Target, the DUF2769 domain-containing protein from Candidatus Bathyarchaeota: MTTNKINKSLCICPTCPTYNECAKDNEELLYCVSGRSITCITKESGCICPACKIAENLGLTKDYFCVYGTEKKQRGLK

Starting binder, an antibody Fv with each chain numbered sequentially from 1: VH: EVQLVQSGAEVKKPGESLKISCKGSGYSSTSHLIGWVRQMPGKGLEWMGIIDPDDSTTRYSPSFQGQVTISADKSISTAYLQWSSLKASDTAMYYCARYYLYTKAFDFWGQGTLVTVSS VL: DIQMTQSPSSLSASVGDRVTITCRASQSVYGLLNWYQQKPGKAPKLLIYAADKLQSGVPSRFSGSGSGTDFTLTISSLQPEDFATYYCQQSFGEVYTFGQGTKVEVK

The predicted pose of the binder on its target:
Amino acid sequence: MTTNKINKSLCICPTCPTYNECAKDNEELLYCVSGRSITCITKESGCICPACKIAENLGLTKDYFCVYGTEKKQRGLK
Amino acid sequence: EVQLVQSGAEVKKPGESLKISCKGSGYSSTSHLIGWVRQMPGKGLEWMGIIDPDDSTTRYSPSFQGQVTISADKSISTAYLQWSSLKASDTAMYYCARYYLYTKAFDFWGQGTLVTVSS
Amino acid sequence: DIQMTQSPSSLSASVGDRVTITCRASQSVYGLLNWYQQKPGKAPKLLIYAADKLQSGVPSRFSGSGSGTDFTLTISSLQPEDFATYYCQQSFGEVYTFGQGTKVEVK
Repeated sequence: MTTNKINKSLCICPTCPTYNECAKDNEELLYCVSGRSITCITKESGCICPACKIAENLGLTKDYFCVYGTEKKQRGLK
Repeated sequence: EVQLVQSGAEVKKPGESLKISCKGSGYSSTSHLIGWVRQMPGKGLEWMGIIDPDDSTTRYSPSFQGQVTISADKSISTAYLQWSSLKASDTAMYYCARYYLYTKAFDFWGQGTLVTVSS
Repeated sequence: DIQMTQSPSSLSASVGDRVTITCRASQSVYGLLNWYQQKPGKAPKLLIYAADKLQSGVPSRFSGSGSGTDFTLTISSLQPEDFATYYCQQSFGEVYTFGQGTKVEVK
């Protein structure tokens, strides 16, 4: 079940060790919903997705959405 | 130039309603939210809540949930803080502040609105 | 709610002093800790975001450090315009809580 609205201010991606200045300058957010970073994030440097309220509320169990994409993508789902 | 301009000081009696405003200019609203912060005389800062003007999603501190209403009118770049029935304990300075999604910080603040509630 | 406790509540210092203010969170806020300065009669001003990143236009004598639950704001050489009250604030939780403030006064 998906919600109609996401509280964007609950996103903690900007503090993640893997989030960088490129991602901030390009205003990247909500990787768990919008998918992986296209140009700014290419490698893992630590992940705090397990602590994210948005991921918890959506029932997500994967991590590094910024590197590998959404949970559906990582699971091979359409 | 980024500006947050708040409505003027208010002197009210207990039981009266009040709606104060915060008008933003000089920036795009799509990456920013507006928070409200109370400062009682001689005291520290208290986060009251936050609103995304683009879709009106709102969060409140539990201390203020049900006590105030935060709203916005995107068409005029204005956020509001509203009481239906003021109490003397609502006497305080009220700040609006711009929240940037990608730093999660309040990077620009209004000048404050002093609300005085006394019989 | 995540409680933020600052130490000390107040301090007296002279121009040129190194000033250190600490902030402790009741649970991990990771790196989502901001510092604000407020002068009497004025609105707060953002100094540091994300624990250690200097906001544009803020003098380099201000620095922040820490992660998890323990954070520090340092003023390397206090200037006359730095006498003010300083607040930490976390933006990790669902409620963005401030510390109680630290007043820096003229010795």

All the structures here, and all the effects on binding, come from a structure prediction model; none has been tested in the laboratory.

Problem: The starting design is the first template. A mutant carries heavy-chain D52G (CDR-H2), heavy-chain Y102K (CDR-H3) and light-chain Y30P (CDR-L1). How does D52G/Y102K/Y30P compare with the template?

Solution: It is predicted to weaken binding greatly, and the template stays. In the template, heavy-chain D52 forms a salt bridge with the target's K8, Y102 hydrogen-bonds to the backbone of E27 and packs against E27, E28 and L29, and light-chain Y30 packs against I48 and A51. The model finds no dependable placement for the mutant, so its new contacts cannot be read. Losing D52's negative charge opposite a lysine may contribute, but the three mutations are not separated.

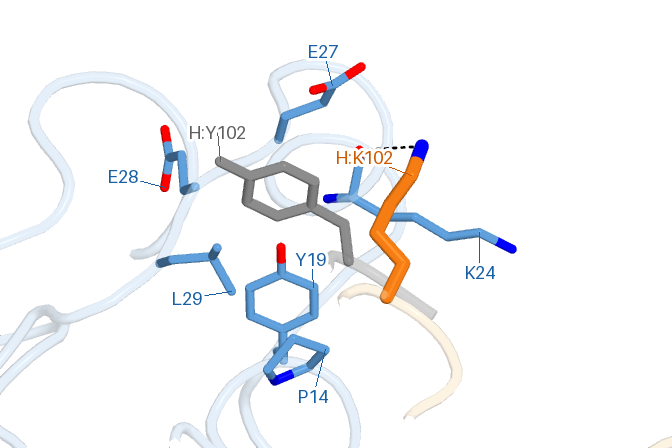
Close-up of heavy-chain Y102K, with the old side chain in gray, the new one in orange and the target's residues, including K24, E27, E28 and L29, in blue. Dashes in these pictures mark polar contacts in a single prediction; the text counts only contacts that most of the models share.

Problem: Heavy-chain T58N (CDR-H2) is paired with light-chain L32P (CDR-L1). Does T58N/L32P help?

Solution: This mutant outperforms the template in silico, and both mutations are carried forward. Position 58 has only a slight contact with the target's N7, before and after. Light-chain L32 packs against I12 and T15, whereas P32 keeps only T15. Elsewhere, heavy-chain K104 stops packing against C11 and light-chain F92 against A51. The contacts thus shrink a little while the prediction improves, and they do not explain the gain.

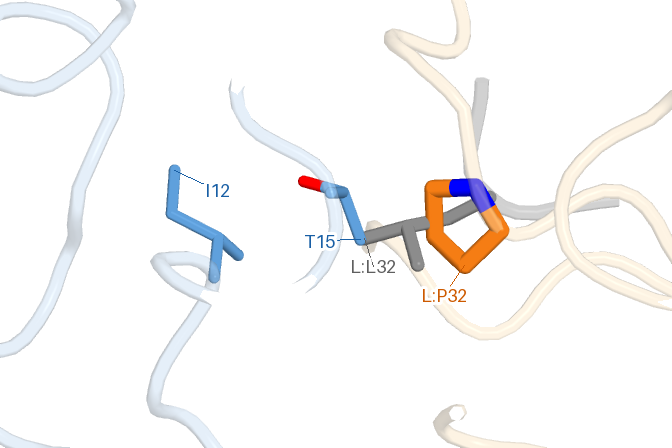
Close-up of light-chain L32P beside the target's I12 and T15.

Problem: Two mutations now introduce glutamine: heavy-chain L101Q (CDR-H3) and light-chain Y96Q (CDR-L3). What happens to L101Q/Y96Q?

Solution: The calculation strongly disfavors it, and neither mutation is kept. Before the change, heavy-chain L101 packs against the target's K8 and L29, and light-chain Y96 hydrogen-bonds to the backbone of S9. Afterwards the model settles on no reliable arrangement. A polar amide is probably a poor substitute for leucine's nonpolar side chain, though Y96Q may share the blame.

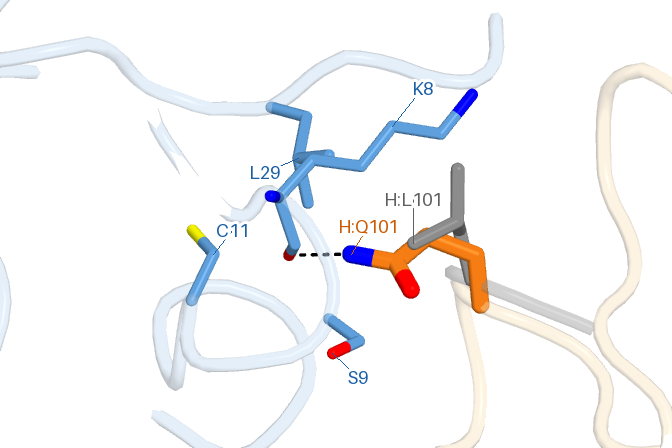
Close-up of heavy-chain L101Q near the target's K8, S9, C11 and L29.

Problem: Three heavy-chain mutations come together: N58Y in CDR-H2, with Y99F and K104H in CDR-H3. How does N58Y/Y99F/K104H fare?

Solution: The modelled interface improves, and all three mutations join the template. H104 does what K104 did: its side chain hydrogen-bonds to the backbone of the target's S9 and C11 and packs against T15. F99 gives up a hydrogen bond to the backbone of S9 and touches that residue only lightly, while Y58 brushes I6 instead of N7. Around them the heavy chain regrips K5: S29 and H32 now hydrogen-bond to it through their backbones and L33 packs on it, while D55 and T57 let it go and D52 leaves K8. This new hold on K5 may underlie the gain, but no single mutation can be credited.

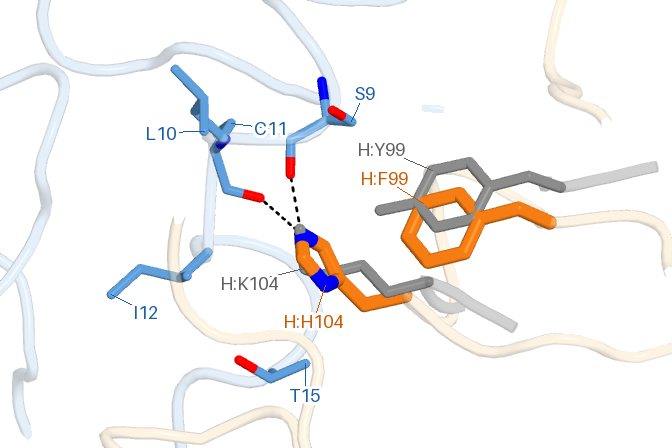
Close-up of heavy-chain Y99F and K104H around the target's S9, L10, C11, I12 and T15.

Problem: Heavy-chain T103V (CDR-H3) is combined with light-chain F92R (CDR-L3). Is T103V/F92R an advance?

Solution: No; it is predicted to weaken binding, and the template stands. Light-chain F92 packs against the target's I12, A51 and K53. R92 keeps A51, adding a hydrogen bond to its backbone, but loses I12 and K53. Heavy-chain T103 packs against K24, and V103 makes only light contacts there. The heavy chain also loses its backbone hydrogen bonds to K5, although D52 regains a salt bridge with K8. A charged arginine probably suits the nonpolar I12 less well than phenylalanine does.

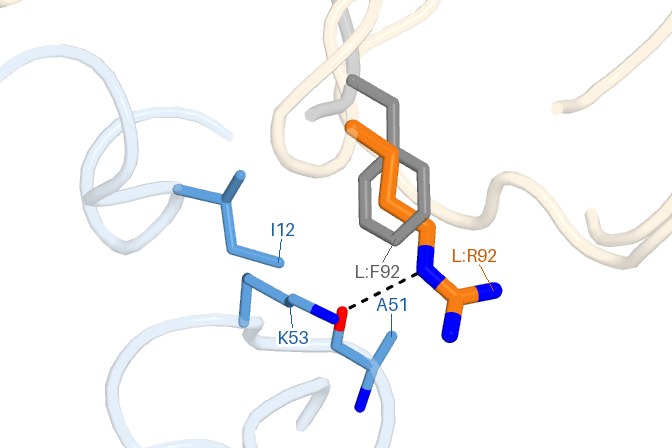
Close-up of light-chain F92R by the target's I12, A51 and K53.

Problem: Heavy-chain Y102 (CDR-H3) is mutated again, this time to arginine, along with light-chain A50I (CDR-L2). What is the verdict on Y102R/A50I?

Solution: The mutant underperforms by a wide margin, and the template is unchanged. Yet R102 retains the hydrogen bond to the backbone of the target's E27 and adds a salt bridge with the same residue, losing only the packing against E28. Light-chain I50 still packs against T15, as A50 did. Elsewhere, heavy-chain Y100 loses a hydrogen bond to E27 and light-chain P32 loses I12. These changes look too modest to explain so large a drop; a new salt bridge does not guarantee a better prediction.

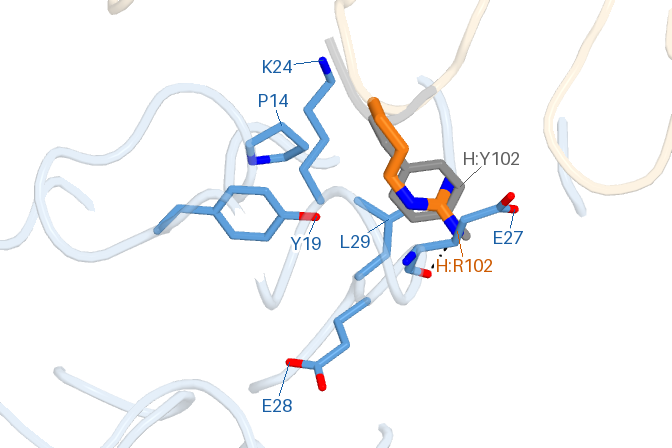
Close-up of heavy-chain Y102R, with target residues including K24, E27, E28 and L29.

Problem: Three heavy-chain mutations are made at once: D52E (CDR-H2), which keeps the charge but lengthens the side chain, and L101N and T103K (both CDR-H3). Can D52E/L101N/T103K match the template?

Solution: It falls far short in the calculation, and nothing is carried forward. In the template, D52 now forms its salt bridge with the target's K5; E52 has no lasting contact. L101 packs against K5, K8 and S9, while N101 only grazes its neighbors. K103 no longer packs against K24. The backbone hydrogen bonds from S29 and H32 to K5 disappear too. Asparagine's smaller, polar side chain probably replaces leucine poorly, but the D52E and T103K effects cannot be subtracted.

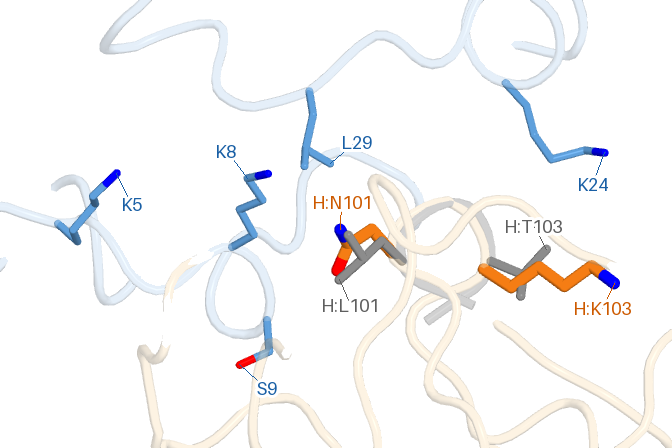
Close-up of heavy-chain L101N and T103K near the target's K5, K8, S9, K24 and L29.

Problem: Heavy-chain L101F (CDR-H3) enlarges a nonpolar side chain, and light-chain F92L (CDR-L3) shrinks one. How does L101F/F92L rank?

Solution: It is favored by the calculation and becomes the template with both mutations. F101 packs against the same target residues as L101 did: K5, K8 and S9. L92 holds on to I12 and A51 but gives up K53. Nearby, heavy-chain F99 now packs against S9, Y102 against K24 and H104 against I12, while S31 and Y100 lose hydrogen bonds to E27. The extra CDR-H3 packing may outweigh those losses, though the two mutations are not separated.

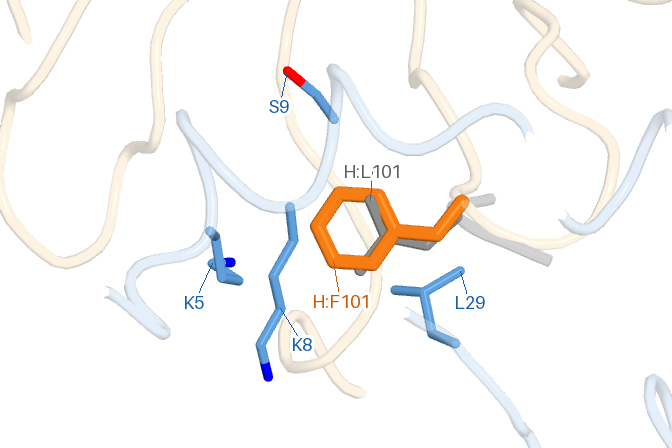
Close-up of heavy-chain L101F beside the target's K5, K8, S9 and L29.

Problem: Heavy-chain S31D (CDR-H1) adds a negative charge, and heavy-chain F101L (CDR-H3) restores leucine. Does S31D/F101L change the prediction?

Solution: Hardly at all; the mutant is level with the template, which is retained. S31 touches the target's E27 lightly, and D31 puts a like charge near it. L101 still packs against K8 and S9 but not K5, and Y102 loses K24. The unfavorable charge pairing is apparently of little consequence here, perhaps because the contact was slight to begin with.

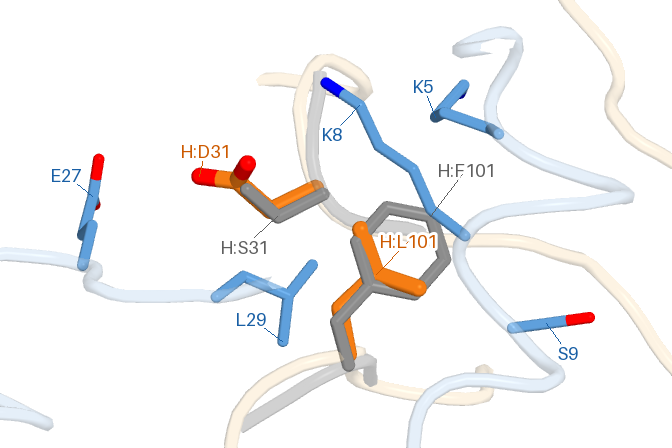
Close-up of heavy-chain S31D and F101L around the target's K5, K8, S9, E27 and L29.

Problem: Heavy-chain S29M (CDR-H1) is joined by light-chain Y49K, a framework mutation. What does S29M/Y49K do?

Solution: It is predicted to weaken binding, so the template keeps S29 and Y49. M29 preserves the hydrogen bond to the target's K5, because the binder's backbone makes it. Light-chain Y49, however, hydrogen-bonds to K24, and K49 merely brushes it. Heavy-chain Y102 also stops packing against K24. Two lysines facing each other should repel, which makes Y49K the likelier culprit, though not a proven one.

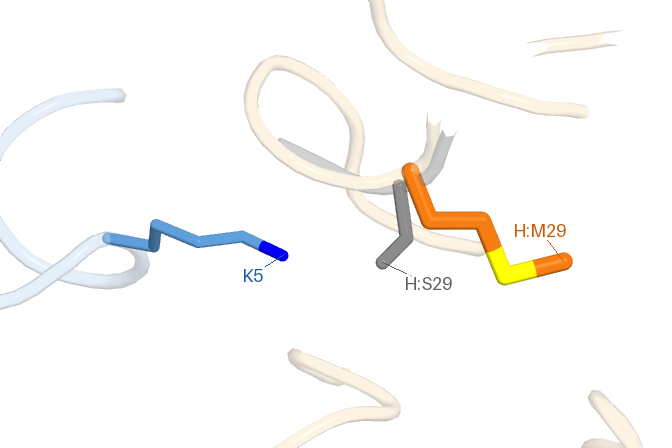
Close-up of heavy-chain S29M at the target's K5.

Problem: Two tyrosines give way to acids: heavy-chain Y58D (CDR-H2) and light-chain Y96E (CDR-L3). Where does Y58D/Y96E land?

Solution: Its predicted binding is essentially unchanged, and the template remains. Y58 and D58 alike just touch the target's I6. Light-chain Y96 has a slight contact with S9, and E96 has none that lasts. Heavy-chain L33 gains packing against S9 and light-chain E94 against L10, while heavy-chain Y102 loses K24. Both positions probably tolerate the change because neither tyrosine had much contact to lose.

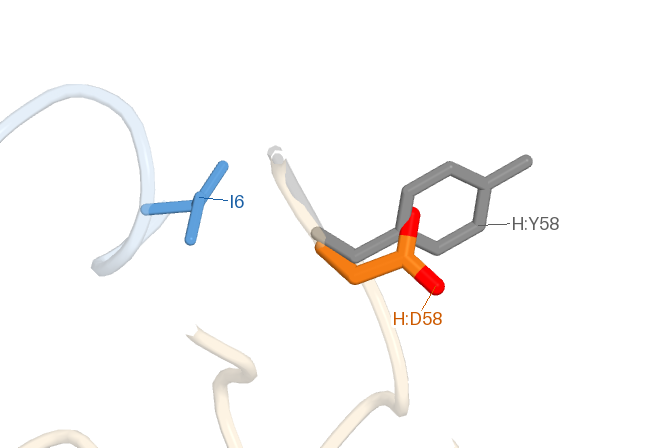
Close-up of heavy-chain Y58D next to the target's I6.

Problem: Heavy-chain F99M (CDR-H3) swaps an aromatic ring for a flexible chain, and light-chain Y30T (CDR-L1) a ring for a small polar group. How does F99M/Y30T perform?

Solution: The modelled interface deteriorates sharply, and both mutations are dropped. F99 packs against the target's S9, but M99 finds no stable partner. T30 still packs against I48 and A51, as Y30 did. The heavy chain also loses its backbone hydrogen bonds to K5 and the packing of L33 there, although light-chain Y96 gains a hydrogen bond to the backbone of S9. The contacts point more toward F99M, perhaps because methionine lacks the aromatic ring, but Y30T is not cleared.

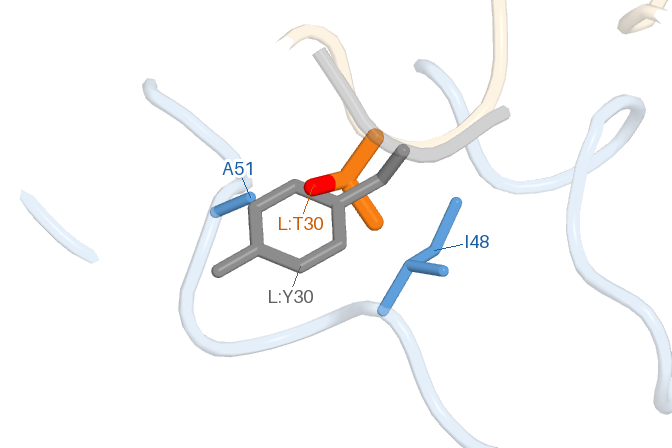
Close-up of light-chain Y30T with the target's I48 and A51.

Problem: Three heavy-chain mutations bring in large, mostly nonpolar side chains: I50W and Y58M in CDR-H2, and H104M in CDR-H3. Is I50W/Y58M/H104M better?

Solution: It is far worse in the prediction, and the template is untouched. W50 does gain packing against the target's I6, and M104 packs against C11, I12 and T15. But the hydrogen bonds from H104 to the backbone of S9 and C11 vanish, as do those from R59 to S9 and the backbone of I6. M58 has no steady contact. Methionine cannot replace histidine's polar hydrogen bonding, a plausible part of the loss, though I50W may also disturb the site.

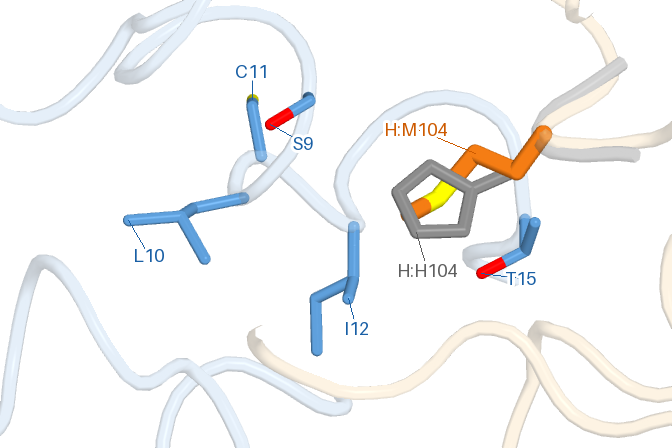
Close-up of heavy-chain H104M among the target's S9, L10, C11, I12 and T15.

Problem: Heavy-chain L33M (CDR-H1) is paired with light-chain L92R (CDR-L3), which brings arginine back to position 92. What becomes of L33M/L92R?

Solution: The calculation disfavors it heavily, and the template persists. M33 packs against the target's S9 instead of K5 and I6. R92 hydrogen-bonds to the backbone of A51 and packs there, but loses I12, just as it did when it replaced phenylalanine. S29 and H32 drop their backbone hydrogen bonds to K5, and D52 its packing there. A charged side chain again seems ill suited to the spot beside I12, but L33M may account for part of the damage.

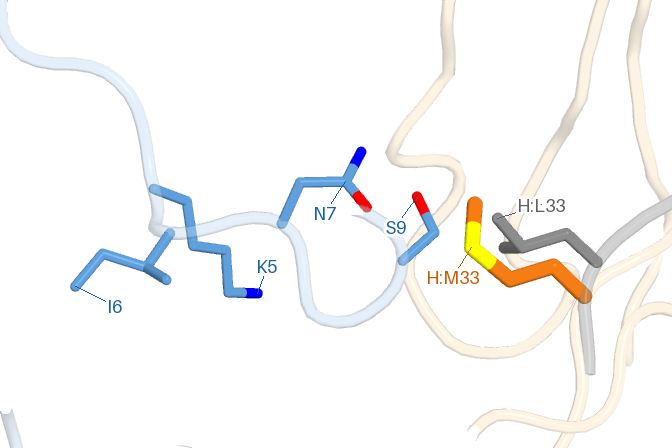
Close-up of heavy-chain L33M near the target's K5, I6, N7 and S9.

Problem: Heavy-chain H32S (CDR-H1) accompanies heavy-chain F101L (CDR-H3). Does H32S/F101L shift the result?

Solution: There is no meaningful change, and the template is kept. S32 makes the same backbone hydrogen bond to the target's K5 as H32, which may be why losing the histidine ring matters little. L101 packs against K5, K8 and S9 just as F101 does. Y102 loses its packing against K24 and its hydrogen bond to the backbone of E27, and light-chain L92 loses A51, all without a visible penalty.

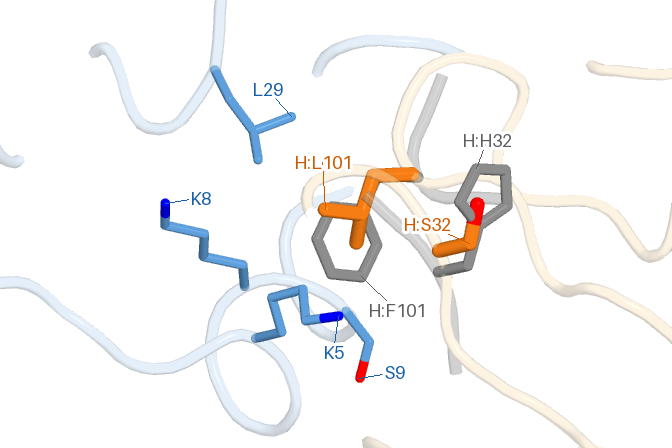
Close-up of heavy-chain H32S and F101L by the target's K5, K8, S9 and L29.

Problem: Heavy-chain D52N (CDR-H2) removes a charge, and light-chain L92F (CDR-L3) restores phenylalanine. How does D52N/L92F compare?

Solution: It is predicted to weaken binding severely, and the template holds. D52 packs against the target's K5 and forms a salt bridge with it; N52 has no steady contact. F92 packs against I12 and A51, exactly as L92 does. The backbone hydrogen bonds from S29 and H32 to K5 go as well. Losing the negative charge opposite K5 is the likeliest reason, though the mutations were not tested apart.

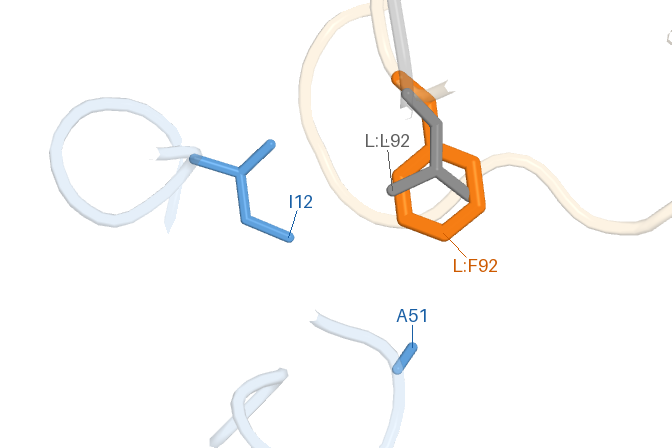
Close-up of light-chain L92F beside the target's I12 and A51.

The overall best is therefore the L101F/F92L template. It differs from the start by heavy-chain T58Y, Y99F, L101F and K104H and light-chain L32P and F92L, and its predicted binding is far stronger.

Final design: VH: EVQLVQSGAEVKKPGESLKISCKGSGYSSTSHLIGWVRQMPGKGLEWMGIIDPDDSTYRYSPSFQGQVTISADKSISTAYLQWSSLKASDTAMYYCARFYFYTHAFDFWGQGTLVTVSS VL: DIQMTQSPSSLSASVGDRVTITCRASQSVYGPLNWYQQKPGKAPKLLIYAADKLQSGVPSRFSGSGSGTDFTLTISSLQPEDFATYYCQQSLGEVYTFGQGTKVEVK

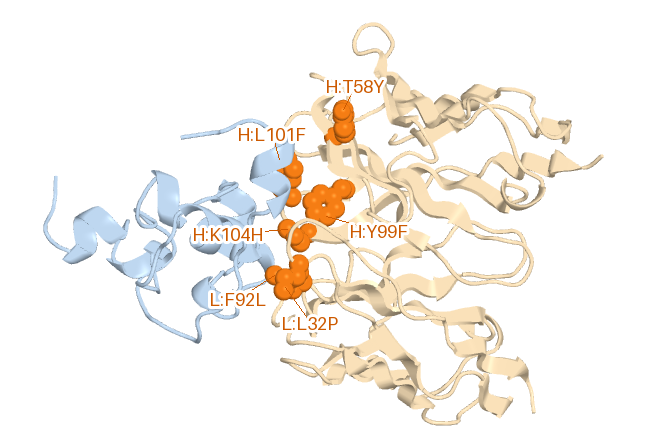
The whole final complex, with the target in pale blue, the binder in pale orange and the side chains that differ from the start as orange spheres.

What this target wants, as far as the predictions show, is a negative charge for its lysines and well-matched packing around S9 and I12. Heavy-chain D52 answers K5: glycine, glutamate and asparagine there all appear in mutants that fall far behind, though always with companions. Heavy-chain position 101 favors a large nonpolar side chain, leucine or phenylalanine, over glutamine or asparagine. Position 99 accepts tyrosine or phenylalanine, while methionine sits in a failing mutant. Position 104 needs a side chain that hydrogen-bonds to the backbone of S9 and C11; lysine and histidine both do so, and methionine does not. Tyrosine is the safest choice at 102, since both lysine and arginine accompany large losses.

On the light chain, position 92 favors leucine or phenylalanine against I12 and A51, and arginine is best avoided. Y49 is worth keeping near K24, where another lysine is a doubtful choice. Heavy-chain positions 31, 32 and 58 look more forgiving, at least toward aspartate, serine and aspartate respectively. Because nearly every lesson comes from mutations made together, each is a preference to test singly rather than a rule.